# Designing a minibinder against galactoside O-acetyltransferase

The target is galactoside O-acetyltransferase from Saezia sanguinis. Its site combines hydrophobic strands, glycine-rich loops and one face of a helix.

Target sequence: MPIYRLGEKVPQIDATAWIAPGVQIIGQAQIDAYASIWFGTVIRADNDLVHIGENSNIQDGCVVHNDKGTPVIIDANVTVGHQVMLHSCQVGQGSLIGMQSVLLSGARIGRDSLVGAGSLVTEGKVFPDGVLVMGRPARVVRELTEADRALIQESVRGYKEKAQMYMRELKEFHV

Starting binder, 78 residues: SDYSPEELLEMAIAQYKYFFGNEPPSEEQIEKLKKALEEYLDNGGDNPFDAFYIVFETVDFDKLSKEQFAHFVKAMVR

Co-folded model of the target and the binder:
Amino acid sequence: MPIYRLGEKVPQIDATAWIAPGVQIIGQAQIDAYASIWFGTVIRADNDLVHIGENSNIQDGCVVHNDKGTPVIIDANVTVGHQVMLHSCQVGQGSLIGMQSVLLSGARIGRDSLVGAGSLVTEGKVFPDGVLVMGRPARVVRELTEADRALIQESVRGYKEKAQMYMRELKEFHV
Amino acid sequence: SDYSPEELLEMAIAQYKYFFGNEPPSEEQIEKLKKALEEYLDNGGDNPFDAFYIVFETVDFDKLSKEQFAHFVKAMVR
Repeated sequence: MPIYRLGEKVPQIDATAWIAPGVQIIGQAQIDAYASIWFGTVIRADNDLVHIGENSNIQDGCVVHNDKGTPVIIDANVTVGHQVMLHSCQVGQGSLIGMQSVLLSGARIGRDSLVGAGSLVTEGKVFPDGVLVMGRPARVVRELTEADRALIQESVRGYKEKAQMYMRELKEFHV
Repeated sequence: SDYSPEELLEMAIAQYKYFFGNEPPSEEQIEKLKKALEEYLDNGGDNPFDAFYIVFETVDFDKLSKEQFAHFVKAMVR
């Protein structure tokens, strides 16, 4: 499993977190309890901290990188969909980042929010809590209802359970 | 070879269904897709993957049913 220190920059990975085969983690990455990092994702924390909060899932083929002075902070209970690019950005607790979105340096997604698939969140853009954000470039489309937020929270529970199943059942098959 | 306007519309309808449920889009929604695709083609667009983003630009998220929005959320992390 290609998890690397870079000098004094050492990954800190909670024992309950699941790191899929084919994930690459470099440097000062902090992965909290019950987080999951899925196949082919690269976390390159060579310039600053990358923090993945409790219960959060970073799905297949994501790229996480930052510049010095601008950490990546993914709060608790966040879903980051397949092939998302996260660069020097922050995502508030309970939010969902739809597959193939790009969050550029200084972008901040609020709590309990939804970024629709394929969105481009441009440099320095700050969105409030509880909103649907869509587009290239991304903008607020509407506020999320309580029912909308409940649907988003189901993805977190679903992926946490899926990660636990993978920890038990995933075995290398030798042909 | 290049995709025809009809082929692009079929792809846009398929992508709409993928995200918002298997019910056919309303006549109003289909007309929005046709207009957006015509504008895209008139401006020299030739990439069928752009139909994906064009679909989202035509959708009024305030008017989606609860079932359509639920389908949308599930589709994004499937």

All structures and binding changes here are computer predictions, with no laboratory measurement behind them. Each mutant is made from, and compared with, the parent sequence, the best binder design so far.

## 1. F56L/D62E

Binder Phe56, in helix 3, rests on target Ala117 and Met134, while loop residue Asp62 forms a salt bridge with target Arg142. Predicted binding is about unchanged, so the parent stays. Leu56 keeps both contacts, suggesting that an aromatic ring is unnecessary. Glu62 loses the bridge, but binder Glu57 gains one with target Arg136, perhaps compensating.

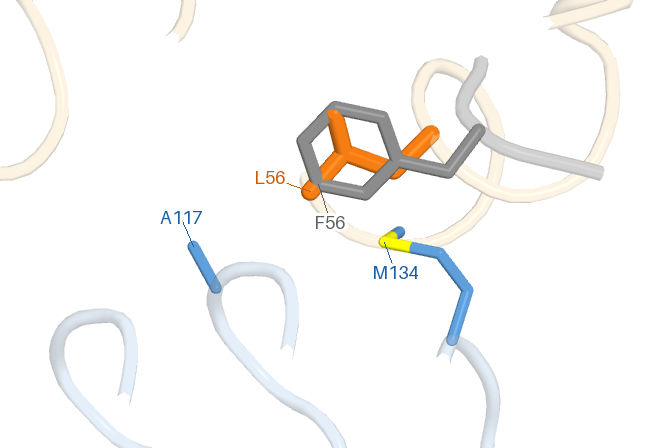
F56L beside target Ala117 and Met134, with the old side chain gray, the new one orange and target residues blue. Here and below, any dashes link polar atoms that lie close in one sampled model; the discussion ignores those that don't recur across predictions.

## 2. A70I/F72L

In binder helix 4, Ala70 touches target Leu151 and Phe72 touches target Met134. This mutant is a poorer predicted binder and is dropped. Ile70 gains no new partner, and Leu72 has no stable contact, possibly because leucine lacks the ring's reach.

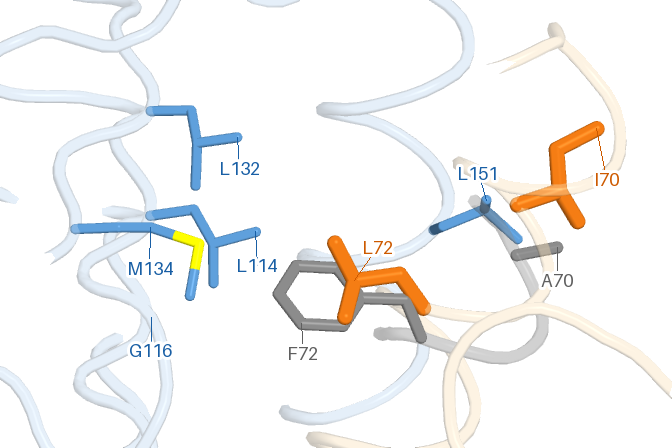
A70I/F72L near target Leu114, Met134 and Leu151.

## 3. F61Y/V73I/M76Q

The binder's loop residue Phe61 lies on target Leu132, Met134 and Val141. In helix 4, Val73 meets target Leu151, and Met76 covers target Gly98, Leu114, Gly116 and Ala117.

The result is a better predicted binder and becomes the parent sequence. Tyr61 adds packing against target Arg142, and Ile73 reaches target Asp148. Gln76 hydrogen-bonds to the backbone of target Ala117, and its own backbone pairs with that of target Met99. An amide plausibly suits this exposed backbone, though any of the three mutations may contribute.

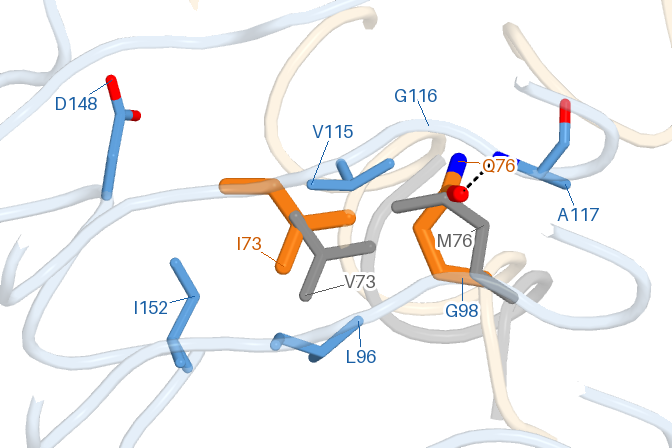
V73I and M76Q among target Gly116, Ala117, Asp148 and Ile152.

## 4. F52M/Q76N

Binder Phe52, in helix 3, has no persistent target contact. Gln76 makes its two hydrogen bonds and packs against target Leu96 and Gly116. The pair gives a poorer predicted binder, and the parent stands. Met52 only grazes the target. Asn76 keeps both bonds but leaves Leu96, so its shorter side chain may fit less well.

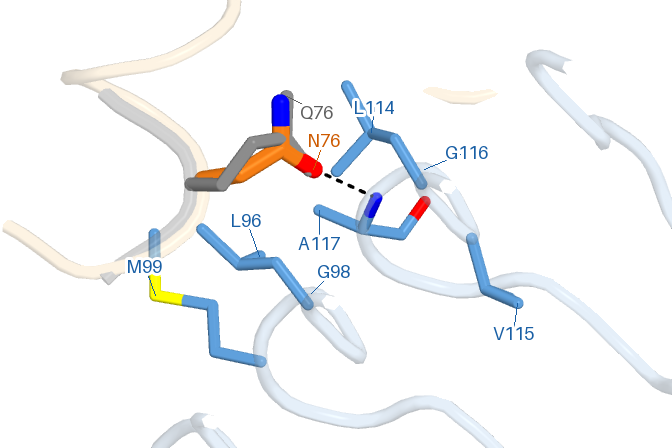
Q76N beside target Leu96, Gly98, Met99 and Ala117.

## 5. Y53K/Q76N/V77A

Binder Tyr53, in helix 3, packs on target Gly118 and Arg136 and hydrogen-bonds to the latter. Gln76 and loop residue Val77 both touch target Leu96, and Val77 also meets target Gln59.

We again get a poorer predicted binder and discard it. Lys53 loses the tyrosine's contacts and brings positive charge near Arg136, while Asn76 again leaves Leu96. Either could cost something. Ala77 gains a backbone hydrogen bond to Gln59.

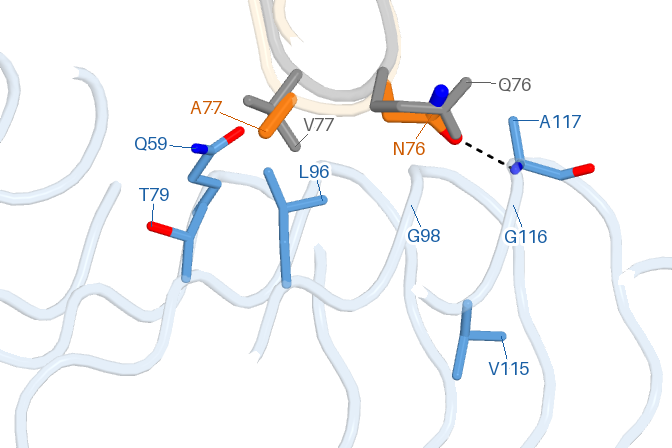
Q76N and V77A near target Gln59, Leu96 and Ala117.

## 6. F52M/Y53K/Q76N

Binder Phe52 has no firm partner, Tyr53 engages target Gly118 and Arg136, and Gln76 packs on target Leu96 and Gly116. Changing all three yields a much poorer predicted binder, which is rejected. Met52 finds no partner, Lys53 sits near the like-charged Arg136, and Asn76 keeps its hydrogen bonds but packs only on target Gly98. The packing losses may add up.

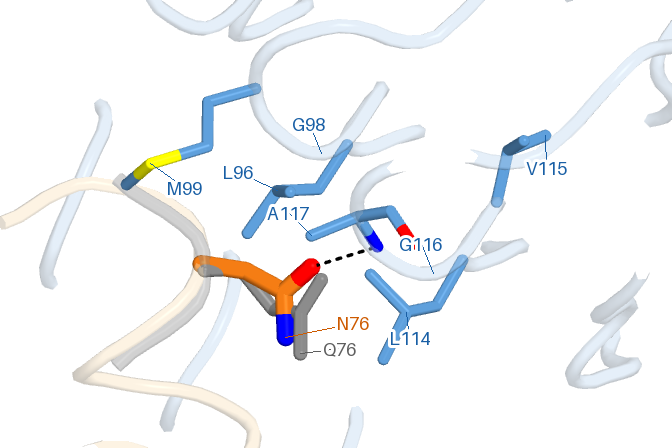
Q76N with target Gly98, Met99, Gly116 and Ala117.

## 7. Y53K/F56L/D62E

Binder Tyr53 lies against target Gly118 and Arg136, Phe56 touches target Met134, and Asp62 brushes target Arg142. Together these mutations make a better predicted binder, the new parent sequence.

Lys53 now packs on Gly118 and Arg136, and Leu56 adds target Ala117. Binder Glu57 forms a salt bridge with Arg136, which may offset the repulsion from lysine. Context seems to matter: both earlier Y53K mutants carried Q76N and lacked this bridge.

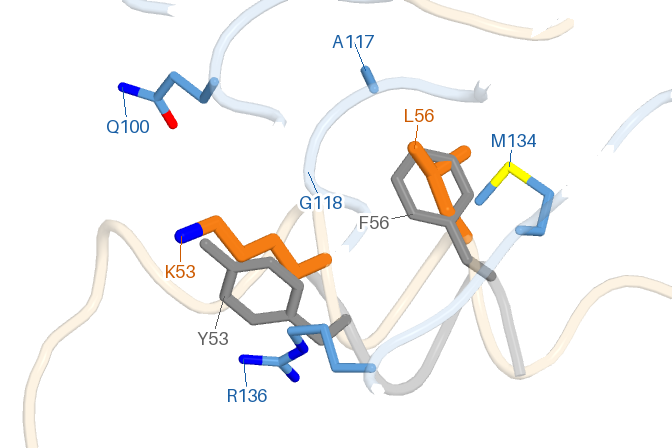
Y53K and F56L beside target Ala117, Gly118, Met134 and Arg136.

## 8. E62M/F69I/Q76V

Binder Glu62 skims target Val141 and Arg142. Phe69, in helix 4, nests among target Leu132, Arg142, Leu144 and Asp148, while Gln76 bonds to the target backbone. This is a far poorer predicted binder, with no reliable placement on the target, and we keep the parent. Losing both the ring and the amide is a plausible cause.

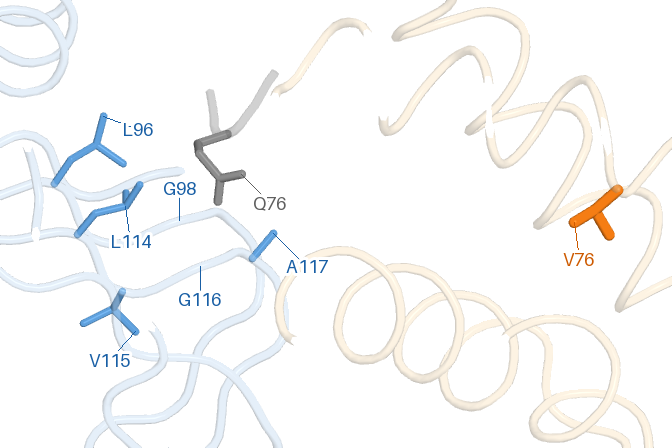
Q76V overlaid on the parent's pose, near target Leu96, Gly116 and Ala117.

## 9. D50Q/A70R/I73V

Binder Asp50, in helix 3, lightly touches target Arg136. Ala70 grazes target Leu151, and Ile73 packs on target Asp148 and Leu151.

The mutant proves a much poorer predicted binder and is set aside. Arg70 gains a salt bridge with target Glu154, but Gln50 makes no lasting contact and Val73 trades Asp148 for target Ile152. Binder Tyr18 and Phe19 also lose target Met99. The new bridge apparently cannot make up for the other changes.

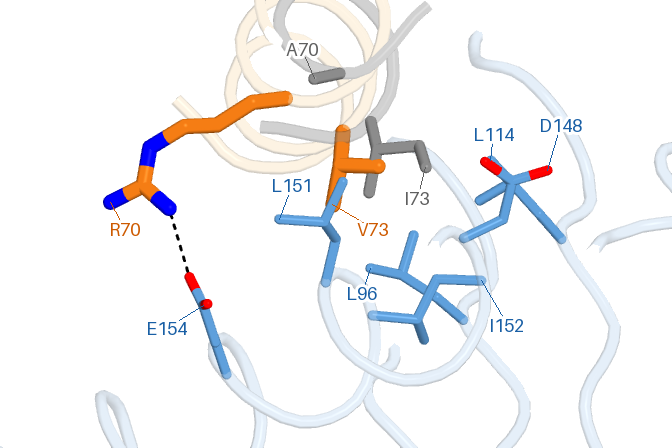
A70R and I73V near target Asp148, Leu151, Ile152 and Glu154.

## 10. F52V/I54E/F69Y

Binder Phe52 now covers target Gln100, Ala117 and Gly118, and nearby Ile54 brushes target Arg136. Phe69 occupies its pocket beside target Leu132 and Leu144. A far poorer predicted binder results, so the parent remains. No dependable pose emerges, leaving no contacts to show which mutation is responsible.

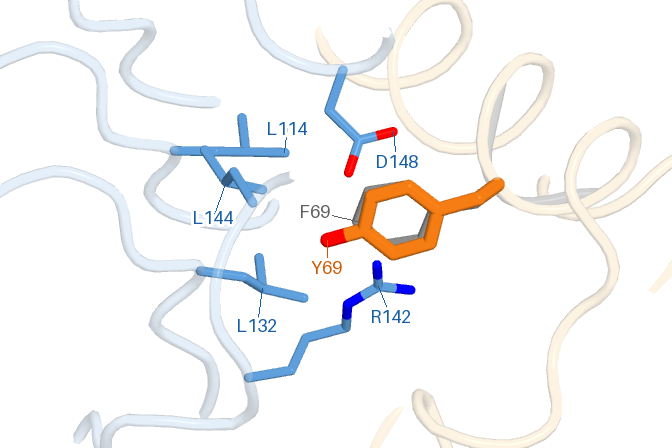
F69Y with target Leu132, Arg142, Leu144 and Asp148.

## 11. E57Y/F69S/I73V

Binder Glu57, in helix 3, holds target Arg136 through a salt bridge and a hydrogen bond. Phe69 fills its pocket, and Ile73 meets target Asp148 and Leu151.

This combination is a poorer predicted binder and is not kept. The pose shifts: Tyr57 merely packs on Arg136, Ser69 only hydrogen-bonds to target Arg142, and Val73 moves toward target Leu114 and Leu132. Losing the charge pair and the ring's packing probably both matter.

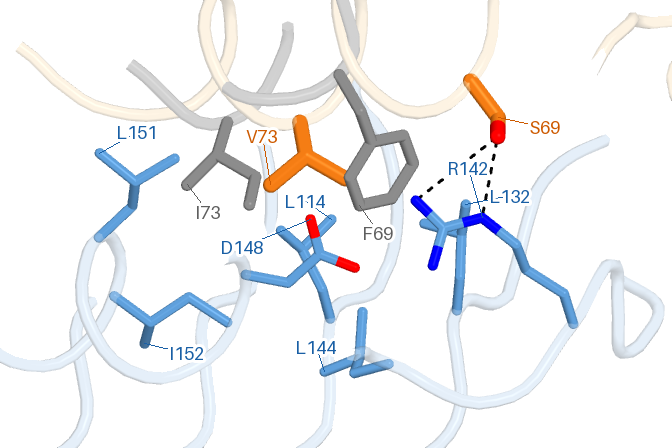
F69S and I73V among target Leu114, Leu132, Arg142 and Asp148.

## 12. I54Q/F69Y

Binder Ile54 has only glancing contact with target Arg136, whereas Phe69 packs against target Leu132, Arg142, Leu144 and Asp148. The mutant is a much poorer predicted binder, cannot be placed reliably, and is dropped. Tyrosine's hydroxyl may not fit the pocket. However, both F69Y mutants also make position 54 polar, which could disturb the binder's own fold.

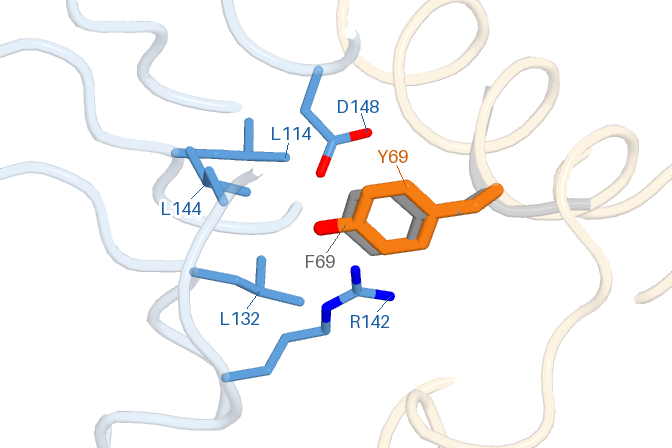
F69Y beside target Leu114, Leu132 and Leu144.

## 13. F49A/V77A

Binder Phe49, in helix 3, makes no regular target contact. Val77 packs on target Gln59, Thr79 and Leu96, and its backbone bonds to target His82 and Tyr159.

Trimming both gives a better predicted binder, which becomes the parent sequence. Ala49 remains off the interface. Ala77 makes a backbone hydrogen bond to Gln59, and the backbone of binder Arg78 picks up Tyr159. A smaller residue may let the tail settle, although F49A could act indirectly.

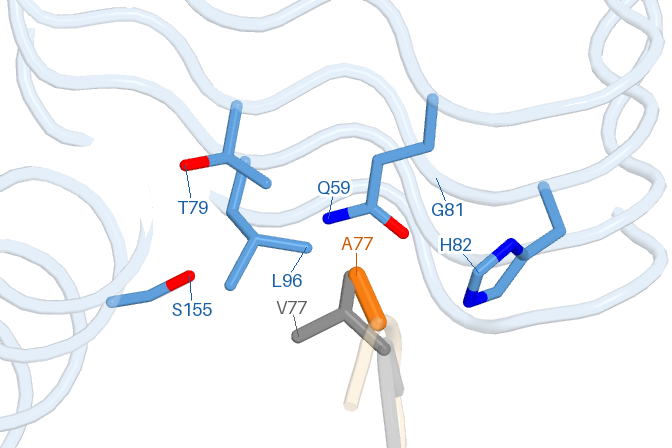
V77A near target Gln59, Thr79, His82 and Leu96.

## 14. K17H/K35A/F52M

Binder Lys17 and Lys35, in helices 1 and 2, have no stable target contacts. Phe52 lies on target Gln100, Ala117 and Gly118. As a predicted binder, this mutant roughly equals the parent, which we retain. His17 and Ala35 stay off the interface. Met52 keeps Gln100 and Ala117, so methionine seems an adequate substitute here.

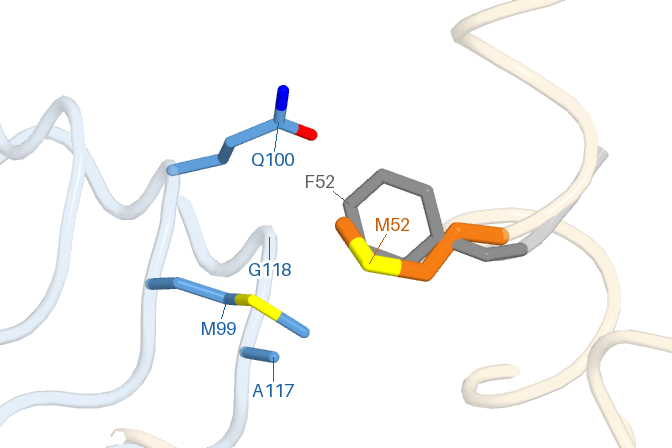
F52M beside target Gln100, Ala117 and Gly118.

## 15. K53T/Q76M

Binder Lys53 packs on target Gly118 and Arg136, and Gln76 hydrogen-bonds to the backbone of target Met99 and Ala117. The outcome is a far poorer predicted binder, and the parent is kept. Thr53 loses contact, probably because it is too short. Met76 still packs but makes neither bond, and binder Tyr18 and Phe19 lose Met99.

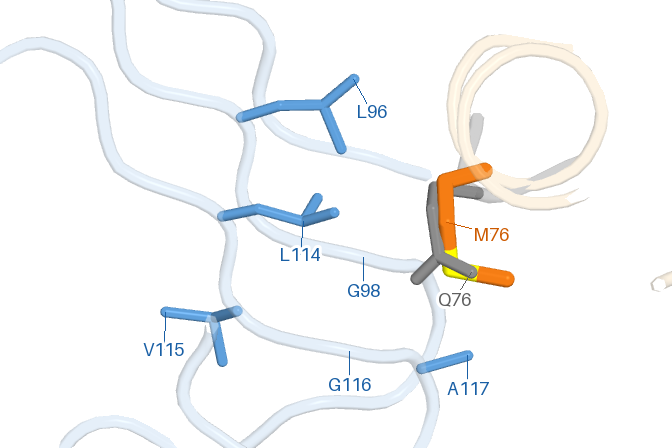
Q76M among target Leu96, Leu114, Gly116 and Ala117.

## What the target wants

The best design is mutant 13, which also carries the mutations of mutants 3 and 7. It is a far better predicted binder than the start, with a confidently modelled interface.

Final sequence: SDYSPEELLEMAIAQYKYFFGNEPPSEEQIEKLKKALEEYLDNGGDNPADAFKIVLETVDYEKLSKEQFAHFIKAQAR

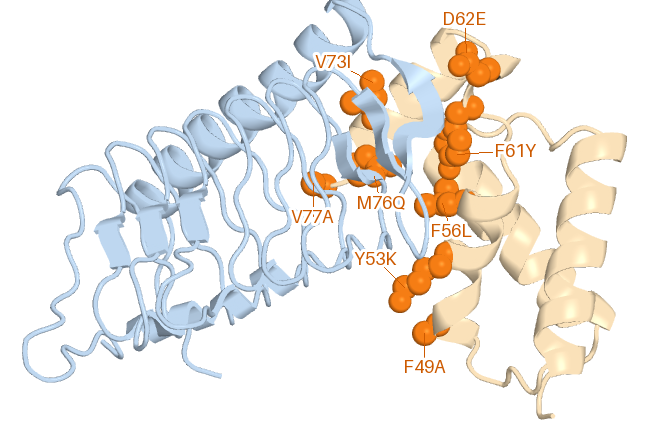
The final complex, with the target pale blue, the binder pale orange and side chains that differ from the start as orange spheres.

The predictions favor a hydrophobic core of binder Tyr61, Phe69, Phe72 and Ile73, spread over the target's strands at Leu114, Leu132 and Met134 and its helix at Leu151. Beside it, they favor glutamine at binder position 76 to bond with the backbone of target Ala117, and a small residue at 77, with the tail's backbone bonding to target Gln59, His82 and Tyr159.

In binder helix 3, they favor Phe or Met at 52, Leu or Phe at 56, and a long side chain at 53, with Glu57 countering target Arg136. Binder Tyr18 and Phe19 cover target Met99.

Because mutations came in groups, the cautions are tentative. The predictions argue against replacing binder Phe69 or Gln76, shrinking Phe72 or Ile73, and making Ile54 polar.